Shaping a minibinder against an anti-sigma factor antagonist

The target was an anti-sigma factor antagonist from Pseudonocardia. Its site was mostly helical, with hydrophobic side chains lying among serines and positively charged arginines.

Target sequence: MSVLSSPASRGPSRPGGLDTSLTRPAPGVHVLVVDGEVDTLTAPTLGEALGALLEQEPTDAVAAVDLDGVGFLASSGLAVLIRAAHRAEAQGRALHLLGGSRAVTRPLEVTGSDRLFTLLPGLDELLGRVHGDRSTGRVRRPD

The starting design, a helical minibinder of 93 residues: GEEEVEEEIDEWRREFIEEGEREIARARREGEEAEEDAEFLLGLKLYLLREIRQMPLREKRRYLRILRRARRRAGEDPKRFVREVFEGIARLQ

Modelled complex:
Amino acid sequence: MSVLSSPASRGPSRPGGLDTSLTRPAPGVHVLVVDGEVDTLTAPTLGEALGALLEQEPTDAVAAVDLDGVGFLASSGLAVLIRAAHRAEAQGRALHLLGGSRAVTRPLEVTGSDRLFTLLPGLDELLGRVHGDRSTGRVRRPD
Amino acid sequence: GEEEVEEEIDEWRREFIEEGEREIARARREGEEAEEDAEFLLGLKLYLLREIRQMPLREKRRYLRILRRARRRAGEDPKRFVREVFEGIARLQ
Repeated sequence: MSVLSSPASRGPSRPGGLDTSLTRPAPGVHVLVVDGEVDTLTAPTLGEALGALLEQEPTDAVAAVDLDGVGFLASSGLAVLIRAAHRAEAQGRALHLLGGSRAVTRPLEVTGSDRLFTLLPGLDELLGRVHGDRSTGRVRRPD
Repeated sequence: GEEEVEEEIDEWRREFIEEGEREIARARREGEEAEEDAEFLLGLKLYLLREIRQMPLREKRRYLRILRRARRRAGEDPKRFVREVFEGIARLQ
């Protein structure tokens, strides 16, 4: 009955559902907001959304994924995120991960994958880093 | 040839399952979080093998070399094994 496979139009009203929304909270900052569960069924949707995030212009903009709404991250979801991190690195970019409960941070820690990302508690911290970098005036390093 | 590569993938799958079941059982004694971590690590390794199996022969060989190297460096330490694998994959670019 799903006429439209809109990835960003609804909250997770279905068991195992995943919604994504690409946002631009500030100039040069793009954030993919993810809500729901990432498992074998939904991981391809996340992968597609990550591709769209990394294709946003300008390509040197800050790219982030907000995982605060993710209640479950299966190994397939982690693998998709790892591939996105490698794609970002090939572009000369860092991929930031925002938020996330223990359901997200634990998989990253147990696999050692946390070092592939810049982990921040949330959007406020990301925007503070972007503002701070511009205030020092010397930086184009997402240190 | 290709038969040797497929046989090696089957062997890795058997080993991952056997090792994973032991680690899950051991982790269960430590608590629910440890058990979930062990289950996650096994799932990630099996998912990787599924992806490898769908690759062209040349790529399968490259990934299997990564697995062999990771085993040599990590031994039976499952966390170190996974880290060594992903470090090797990252170098393939």

All structures and outcomes here came from computation, and no affinity was measured.

The binder's second helix supplied most of the starting interface. Its Glu33, Glu36 and Asp37 formed salt bridges with target Arg106, and its Phe40, Leu41, Leu44 and Tyr47 covered a surface including target Ser75, Leu78, Ala79 and Val110. From the fourth helix, Val82, Phe86 and Ala90 met target Thr111, Ile82 and His86, respectively. Each round made swaps in the best binder so far, called the reference.

Round 1 put glutamate in place of Ile17, aspartate in place of Gly31 and arginine in place of Glu87. Predicted binding was essentially unchanged. Positions 17 and 31 had no lasting contact before or after, and Arg87 only grazed target His86. The starting design remained the reference.

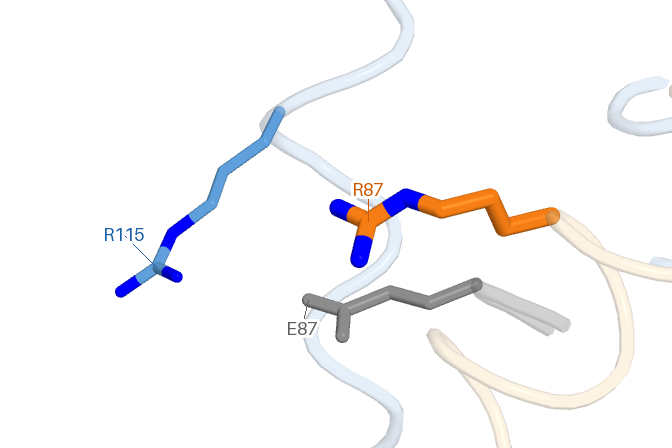
Arginine (orange) in place of binder Glu87 (gray), with target Arg115 (blue). The close-ups each come from a single predicted structure, whose polar contacts are dashed; the text goes by what most predictions agree on, which may be fewer bonds.

Round 2 tried glutamate in place of Arg14, glutamate in place of Gly43 and arginine in place of Tyr63. Predicted binding was greatly improved, and this became the reference. Positions 14 and 63 stayed off the interface, while Glu43 brushed target Ser75 as glycine had. Nearby, binder Phe40 gained a backbone hydrogen bond to that serine. Glutamate favors a helix more than glycine does and may have steadied the second helix, although no swap was tested alone.

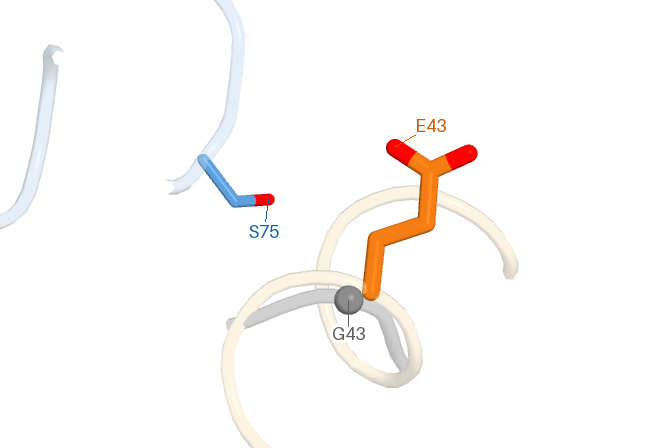
Glutamate in place of binder Gly43, with target Ser75.

In round 3, glutamate in place of Arg29 and glutamine in place of Glu39 reduced predicted binding, and the pair was dropped. Neither position held the target in either form, yet binder Phe40 and Leu44 lost the backbone hydrogen bonds they made to target Ser75 in the reference. The altered charges may have indirectly changed how the second helix sat.

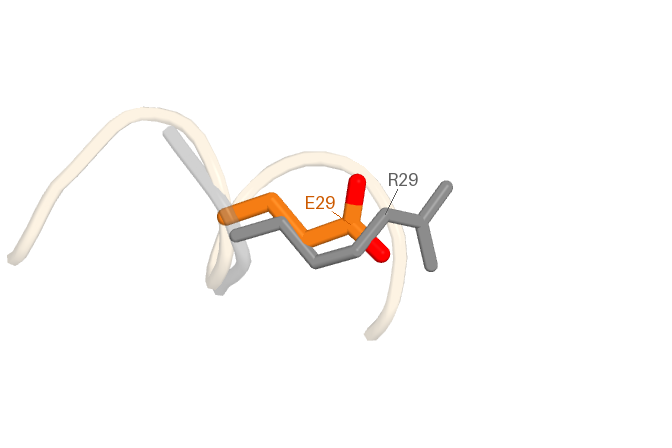
Glutamate in place of binder Arg29, with the old binder overlaid on the new pose and no target residue close enough to draw.

Round 4 combined phenylalanine in place of Tyr47, tyrosine in place of Leu48 and isoleucine in place of Val82. Predicted binding was sharply reduced, so the reference stood. Lacking the hydroxyl, Phe47 kept target Ser76 but lost Ala79. Tyr48 gave up leucine's faint touch on target Arg83, while binder Ile82 packed more fully against target Thr111. The backbone hydrogen bonds to target Ser75 disappeared, as did a salt bridge from binder Glu51 to target Arg83. These losses probably outweighed the added packing.

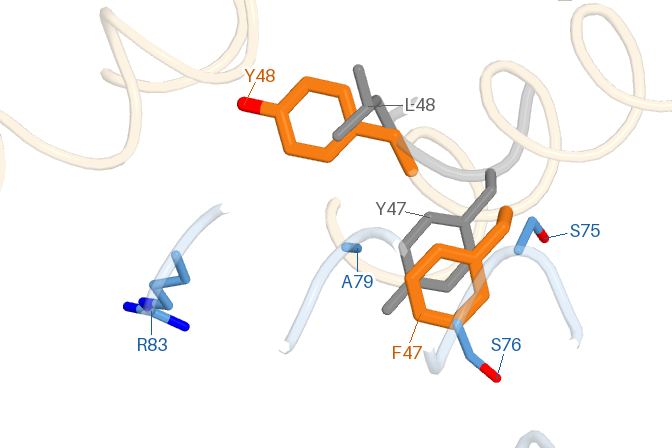
Phenylalanine in place of binder Tyr47 and tyrosine in place of Leu48, with target Ser75, Ser76, Ala79 and Arg83.

Round 5 introduced arginine in place of Glu14, glutamate in place of Arg22, glutamine in place of Glu39 and valine in place of Leu41. With predicted binding reduced, none was kept. Only position 41 touched the target: leucine had rested against target Val110, which the shorter valine scarcely reached. Looser packing was a plausible cause, though Gln39 had now appeared in two setbacks.

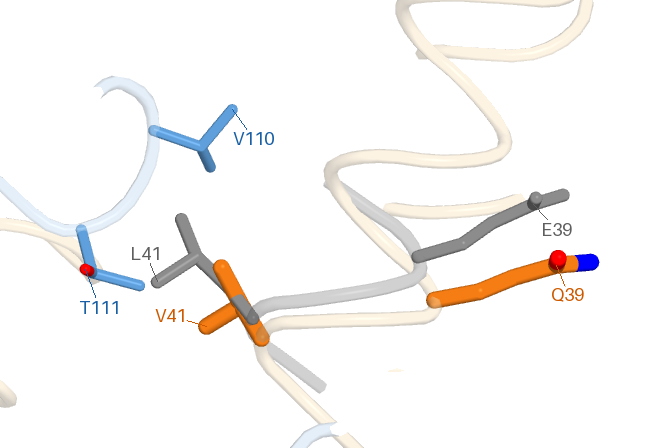
Valine in place of binder Leu41 and glutamine in place of Glu39, with target Val110 and Thr111.

Round 6 restored glycine in place of Glu43 and tyrosine in place of Arg63, and predicted binding was greatly reduced. The pose shifted, and position 43 lost its light touch on target Ser75. Binder Glu33 lost its salt bridge to target Arg102, and binder Phe40 its packing with target Ala74 and backbone bond to Ser75. Glu14 alone evidently could not sustain the gain of round 2. The reference was retained.

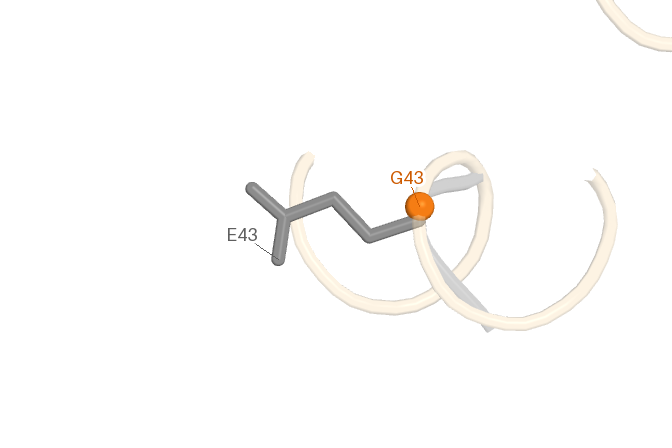
Glycine in place of binder Glu43, with the old binder overlaid on the new pose and no target residue within drawing range.

Round 7 used leucine in place of Trp12 and glutamate in place of Arg29. The result was much improved predicted binding and a new reference. Both positions lay in the first helix, without stable target contacts before or after. The gains came in the fourth helix, where Lys79 now met target Gly112 and binder Phe86 met target Arg83. The binder's helices may have settled differently against one another. Glu29 had also been present in round 3, a reminder that a group's outcome need not describe each member.

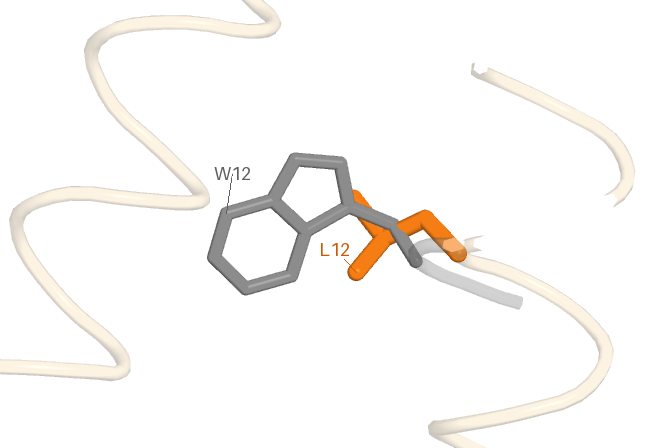
Leucine in place of binder Trp12, with no target residue near enough to show.

In round 8, isoleucine in place of Phe40 and aspartate in place of Tyr47 strongly reduced predicted binding. The phenylalanine had spanned target Ala74, Ser75, Leu78 and Pro107, whereas isoleucine met Arg106 and Pro107. Asp47 traded tyrosine's packing on target Ser76 and Ala79 for contact with Ala74 and hydrogen bonding to Ser75. The pose shifted, and binder Glu51 lost its salt bridge. The new contacts apparently could not replace the broad aromatic surfaces, and the variant was discarded.

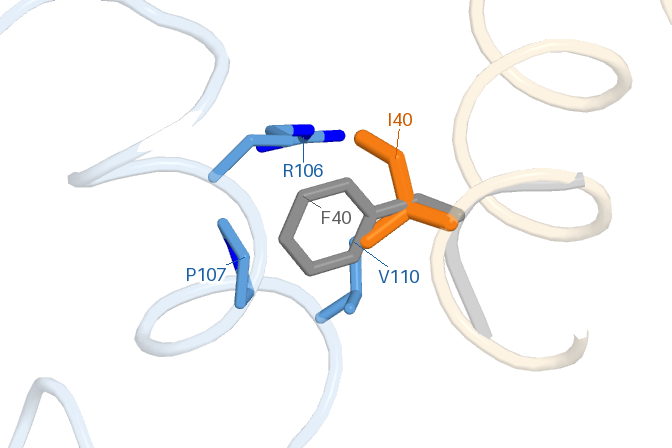
Isoleucine in place of binder Phe40, with target Arg106, Pro107 and Val110 and the old binder overlaid on the new pose.

Round 9 paired leucine in place of Phe40 with glutamate in place of Phe86. Again predicted binding was greatly reduced, and the reference held. Leu40 kept the backbone bond to target Ser75 but no longer reached Ala74 or Leu78. Glu86 formed a hydrogen bond with target His86 and a salt bridge with Arg115, abandoning the ring's packing against target Ala79, Ile82 and Arg83. Binder Leu41 and Ala90 also lost packing. Polar links seemed a poor exchange for hydrophobic coverage here.

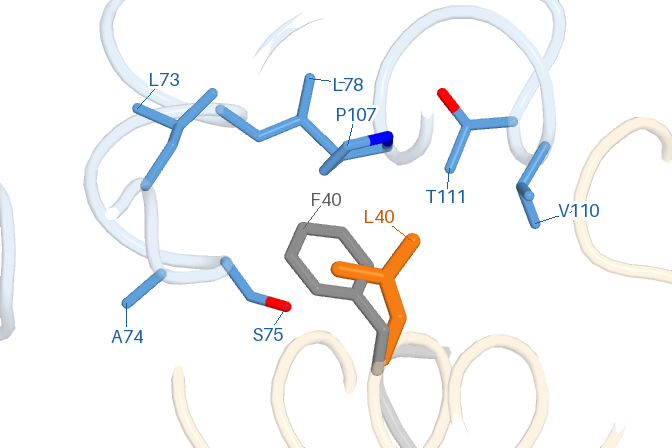
Leucine in place of binder Phe40, with target residues including Ala74, Ser75, Leu78, Pro107 and Val110.

Round 10, with glutamine in place of Glu43 and aspartate in place of Glu51, left predicted binding about unchanged, and the reference stayed. Gln43 brushed target Ser75 as before, while the shorter Asp51 kept only a marginal contact with target Arg83. This suggested that neither the charge at 43 nor the salt bridge from 51 was essential.

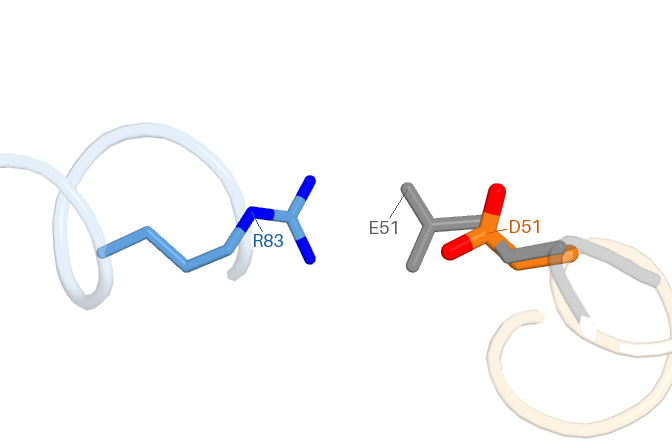
Aspartate in place of binder Glu51, with target Arg83.

Round 11 brought glutamate in place of Arg13, arginine in place of Glu18, tryptophan in place of Ala38 and aspartate in place of Glu59. Predicted binding was improved, and all four entered the reference. None of the old or new side chains consistently touched the target, but binder Phe40 gained packing against target Thr111. The contacts did not reveal which swap was responsible.

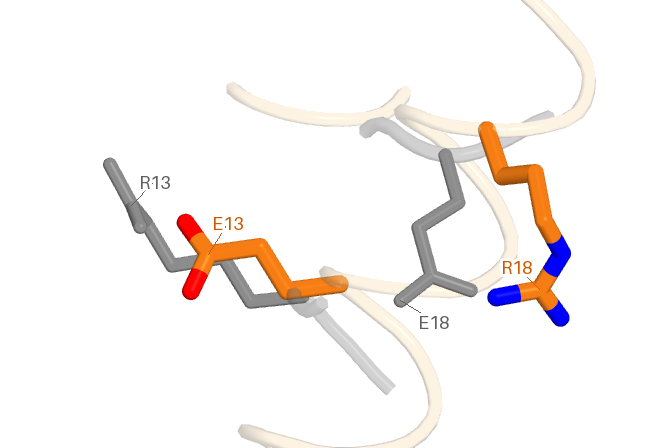
Glutamate in place of binder Arg13 and arginine in place of Glu18, with no target residue close enough to draw.

Round 12 tested glutamate in place of Asp37, histidine in place of Leu44 and aspartate in place of Glu51. Predicted binding was severely reduced, and the swaps were dropped. The variant could not be placed reliably, so its contacts were unknown. In the reference, Asp37 paired with target Arg106 and lay against Val110, while binder Leu44 held target Ser75. Since Asp51 had been tolerated in round 10, the longer acid at 37 or the polar ring at 44 was the likelier cause.

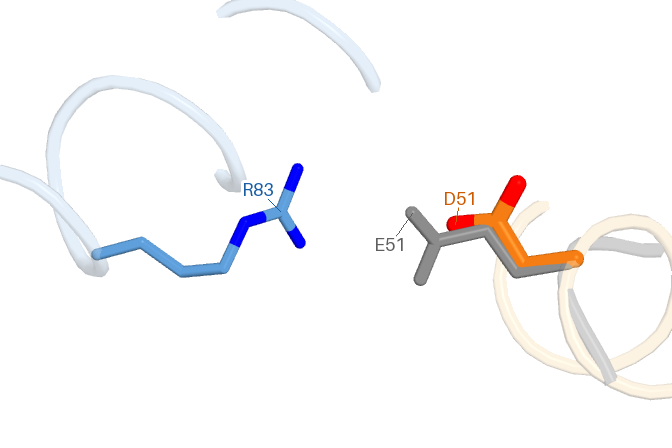
Aspartate in place of binder Glu51, with target Arg83 and the variant overlaid on the earlier pose.

Round 13 put histidine in place of Glu33, proline in place of Asp37, isoleucine in place of Tyr47 and arginine in place of Lys79. These greatly reduced predicted binding and were not kept. No dependable pose emerged. The swaps removed the acids facing target Arg102 and Arg106, the ring over Ser76 and Ala79, and the lysine along Val110, Thr111 and Gly112. Proline, lacking a backbone amide hydrogen, may also have disrupted the second helix.

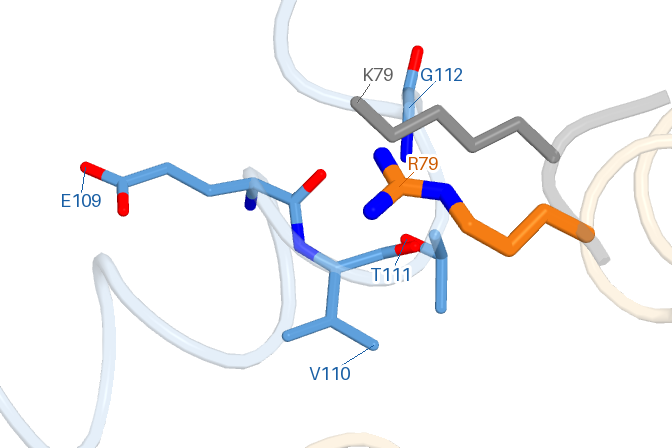
Arginine in place of binder Lys79, overlaid on the earlier pose, with target Glu109, Val110, Thr111 and Gly112.

In round 14 came tryptophan in place of Leu41 and serine in place of Lys79. Predicted binding was much reduced, leaving the reference as it was. Trp41 kept target Val110 and added Thr111, but Ser79 only skimmed target Val110, Thr111 and Gly112, where lysine had packed. Losing lysine's long carbon chain could explain the result, as could a poor fit for the bulky tryptophan.

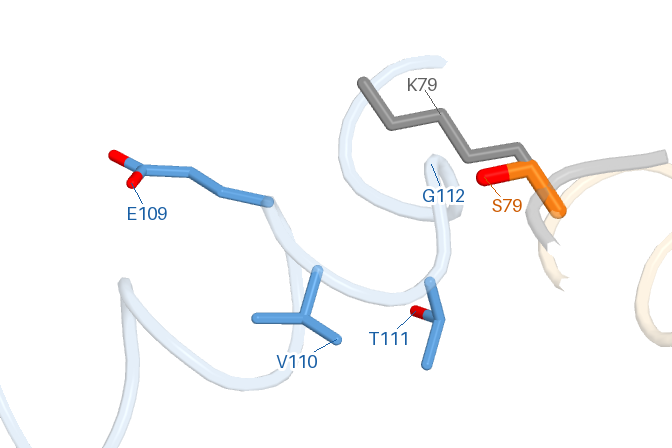
Serine in place of binder Lys79, with target Glu109, Val110, Thr111 and Gly112.

Round 15 tried arginine in place of Glu51 and leucine in place of Ala90. Predicted binding was reduced, and neither was adopted. Leu90 rested against target His86 as alanine had. Arg51 lost the salt bridge to target Arg83, and binder Phe86 lost contact with that same arginine. Because giving up the bridge had cost little in round 10, repulsion between like charges or extra bulk at 90 seemed a better explanation.

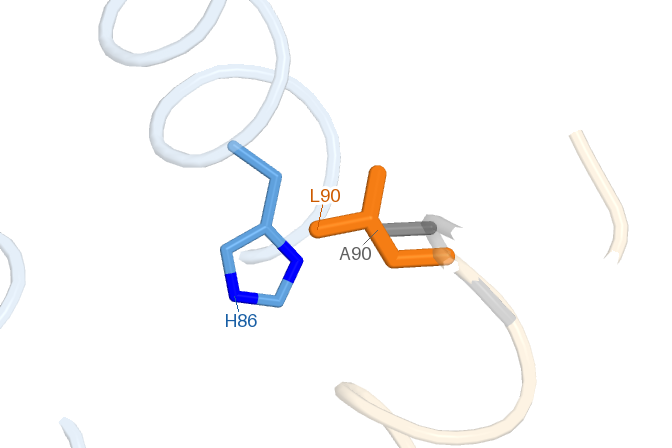
Leucine in place of binder Ala90, with target His86.

Round 16 combined aspartate in place of Glu33, glutamate in place of Leu41, isoleucine in place of Tyr47 and leucine in place of Phe86. Predicted binding was sharply reduced, and the reference stood. The binder took a different pose. Asp33 lost the target arginines, and Glu41 hardly reached target Val110, a poor partner for a charge. Ile47 moved to target Phe72, while binder Leu86 kept target Ile82 but traded Ala79 and Arg83 for Ser75, Leu78 and Thr111. No single swap could be blamed.

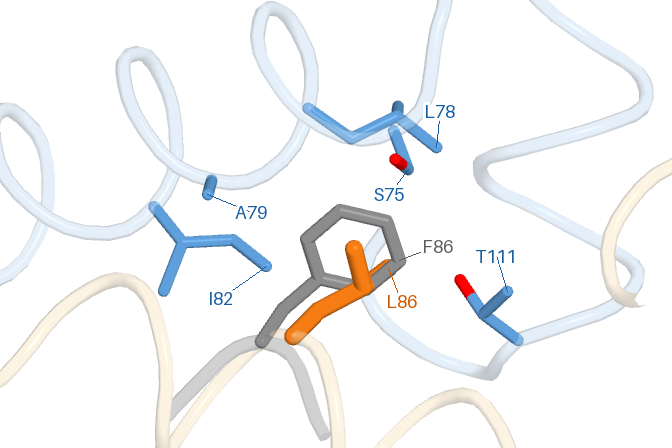
Leucine in place of binder Phe86, with target Ser75, Leu78, Ala79, Ile82 and Thr111 and the old binder overlaid on the new pose.

Round 17 used tryptophan in place of Leu12, glutamine in place of Glu23, alanine in place of Trp38 and glycine in place of Glu43. Predicted binding was greatly reduced, and the variant was set aside. Positions 12, 23 and 38 remained off the interface, and Gly43 still grazed target Ser75. However, binder Lys79, Val82 and Phe86 lost packing with target Gly112, Thr111 and Arg83, respectively. The contacts gained in round 7 thus vanished as Trp12 returned, hinting at an indirect role for that position, though glycine may also have loosened the second helix.

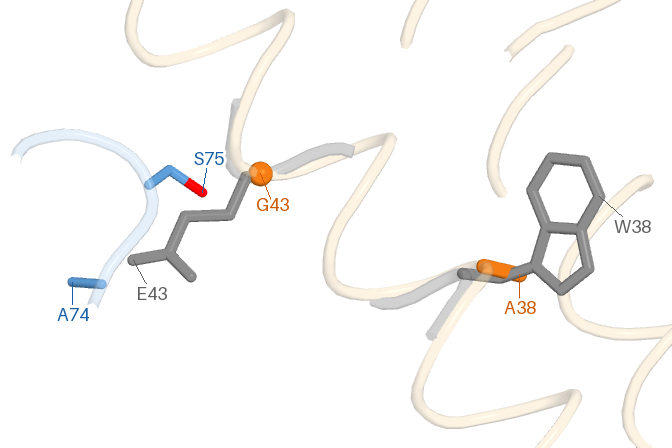
Glycine in place of binder Glu43 and alanine in place of Trp38, with target Ala74 and Ser75.

The best design overall was the reference from round 11: GEEEVEEEIDELEEEFIREGEREIARAREEGEEAEEDWEFLLELKLYLLREIRQMPLRDKRRRLRILRRARRRAGEDPKRFVREVFEGIARLQ

It carried Glu14, Glu43 and Arg63 from round 2, Leu12 and Glu29 from round 7, and Glu13, Arg18, Trp38 and Asp59 from round 11. Its interface was confidently modelled, and predicted binding was greatly improved over the start.

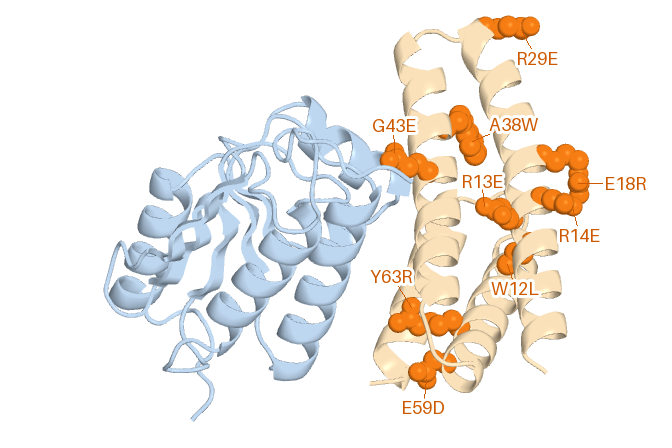
The final complex, with the target pale blue, the binder pale orange and side chains that differ from the start as orange spheres.

The predictions favored an interface carried by the binder's second and fourth helices. Its aromatic residues were Phe40 over target Leu78 and Pro107, Tyr47 over target Ser76 and Ala79, and Phe86 over target Ala79, Ile82 and Arg83. The acids Glu33 and Asp37 faced target Arg106, with Glu33 also reaching Arg102. Binder Leu41 offered target Val110 a medium-sized hydrophobic partner, and the long Lys79 lay along the target from Val110 to Gly112. Binder Phe40 and Leu44 made backbone hydrogen bonds to target Ser75, while the compact Val82 and Ala90 completed the packing. Position 51 tolerated either acid, and position 43 glutamate or glutamine.

The predictions disfavored variants that replaced those rings, shortened Lys79, or placed proline at 37, glycine at 43 or arginine at 51, although these swaps always came with others. Every predicted gain came from positions with little or no target contact, which favored keeping the contacting side chains and adjusting the helices that presented them.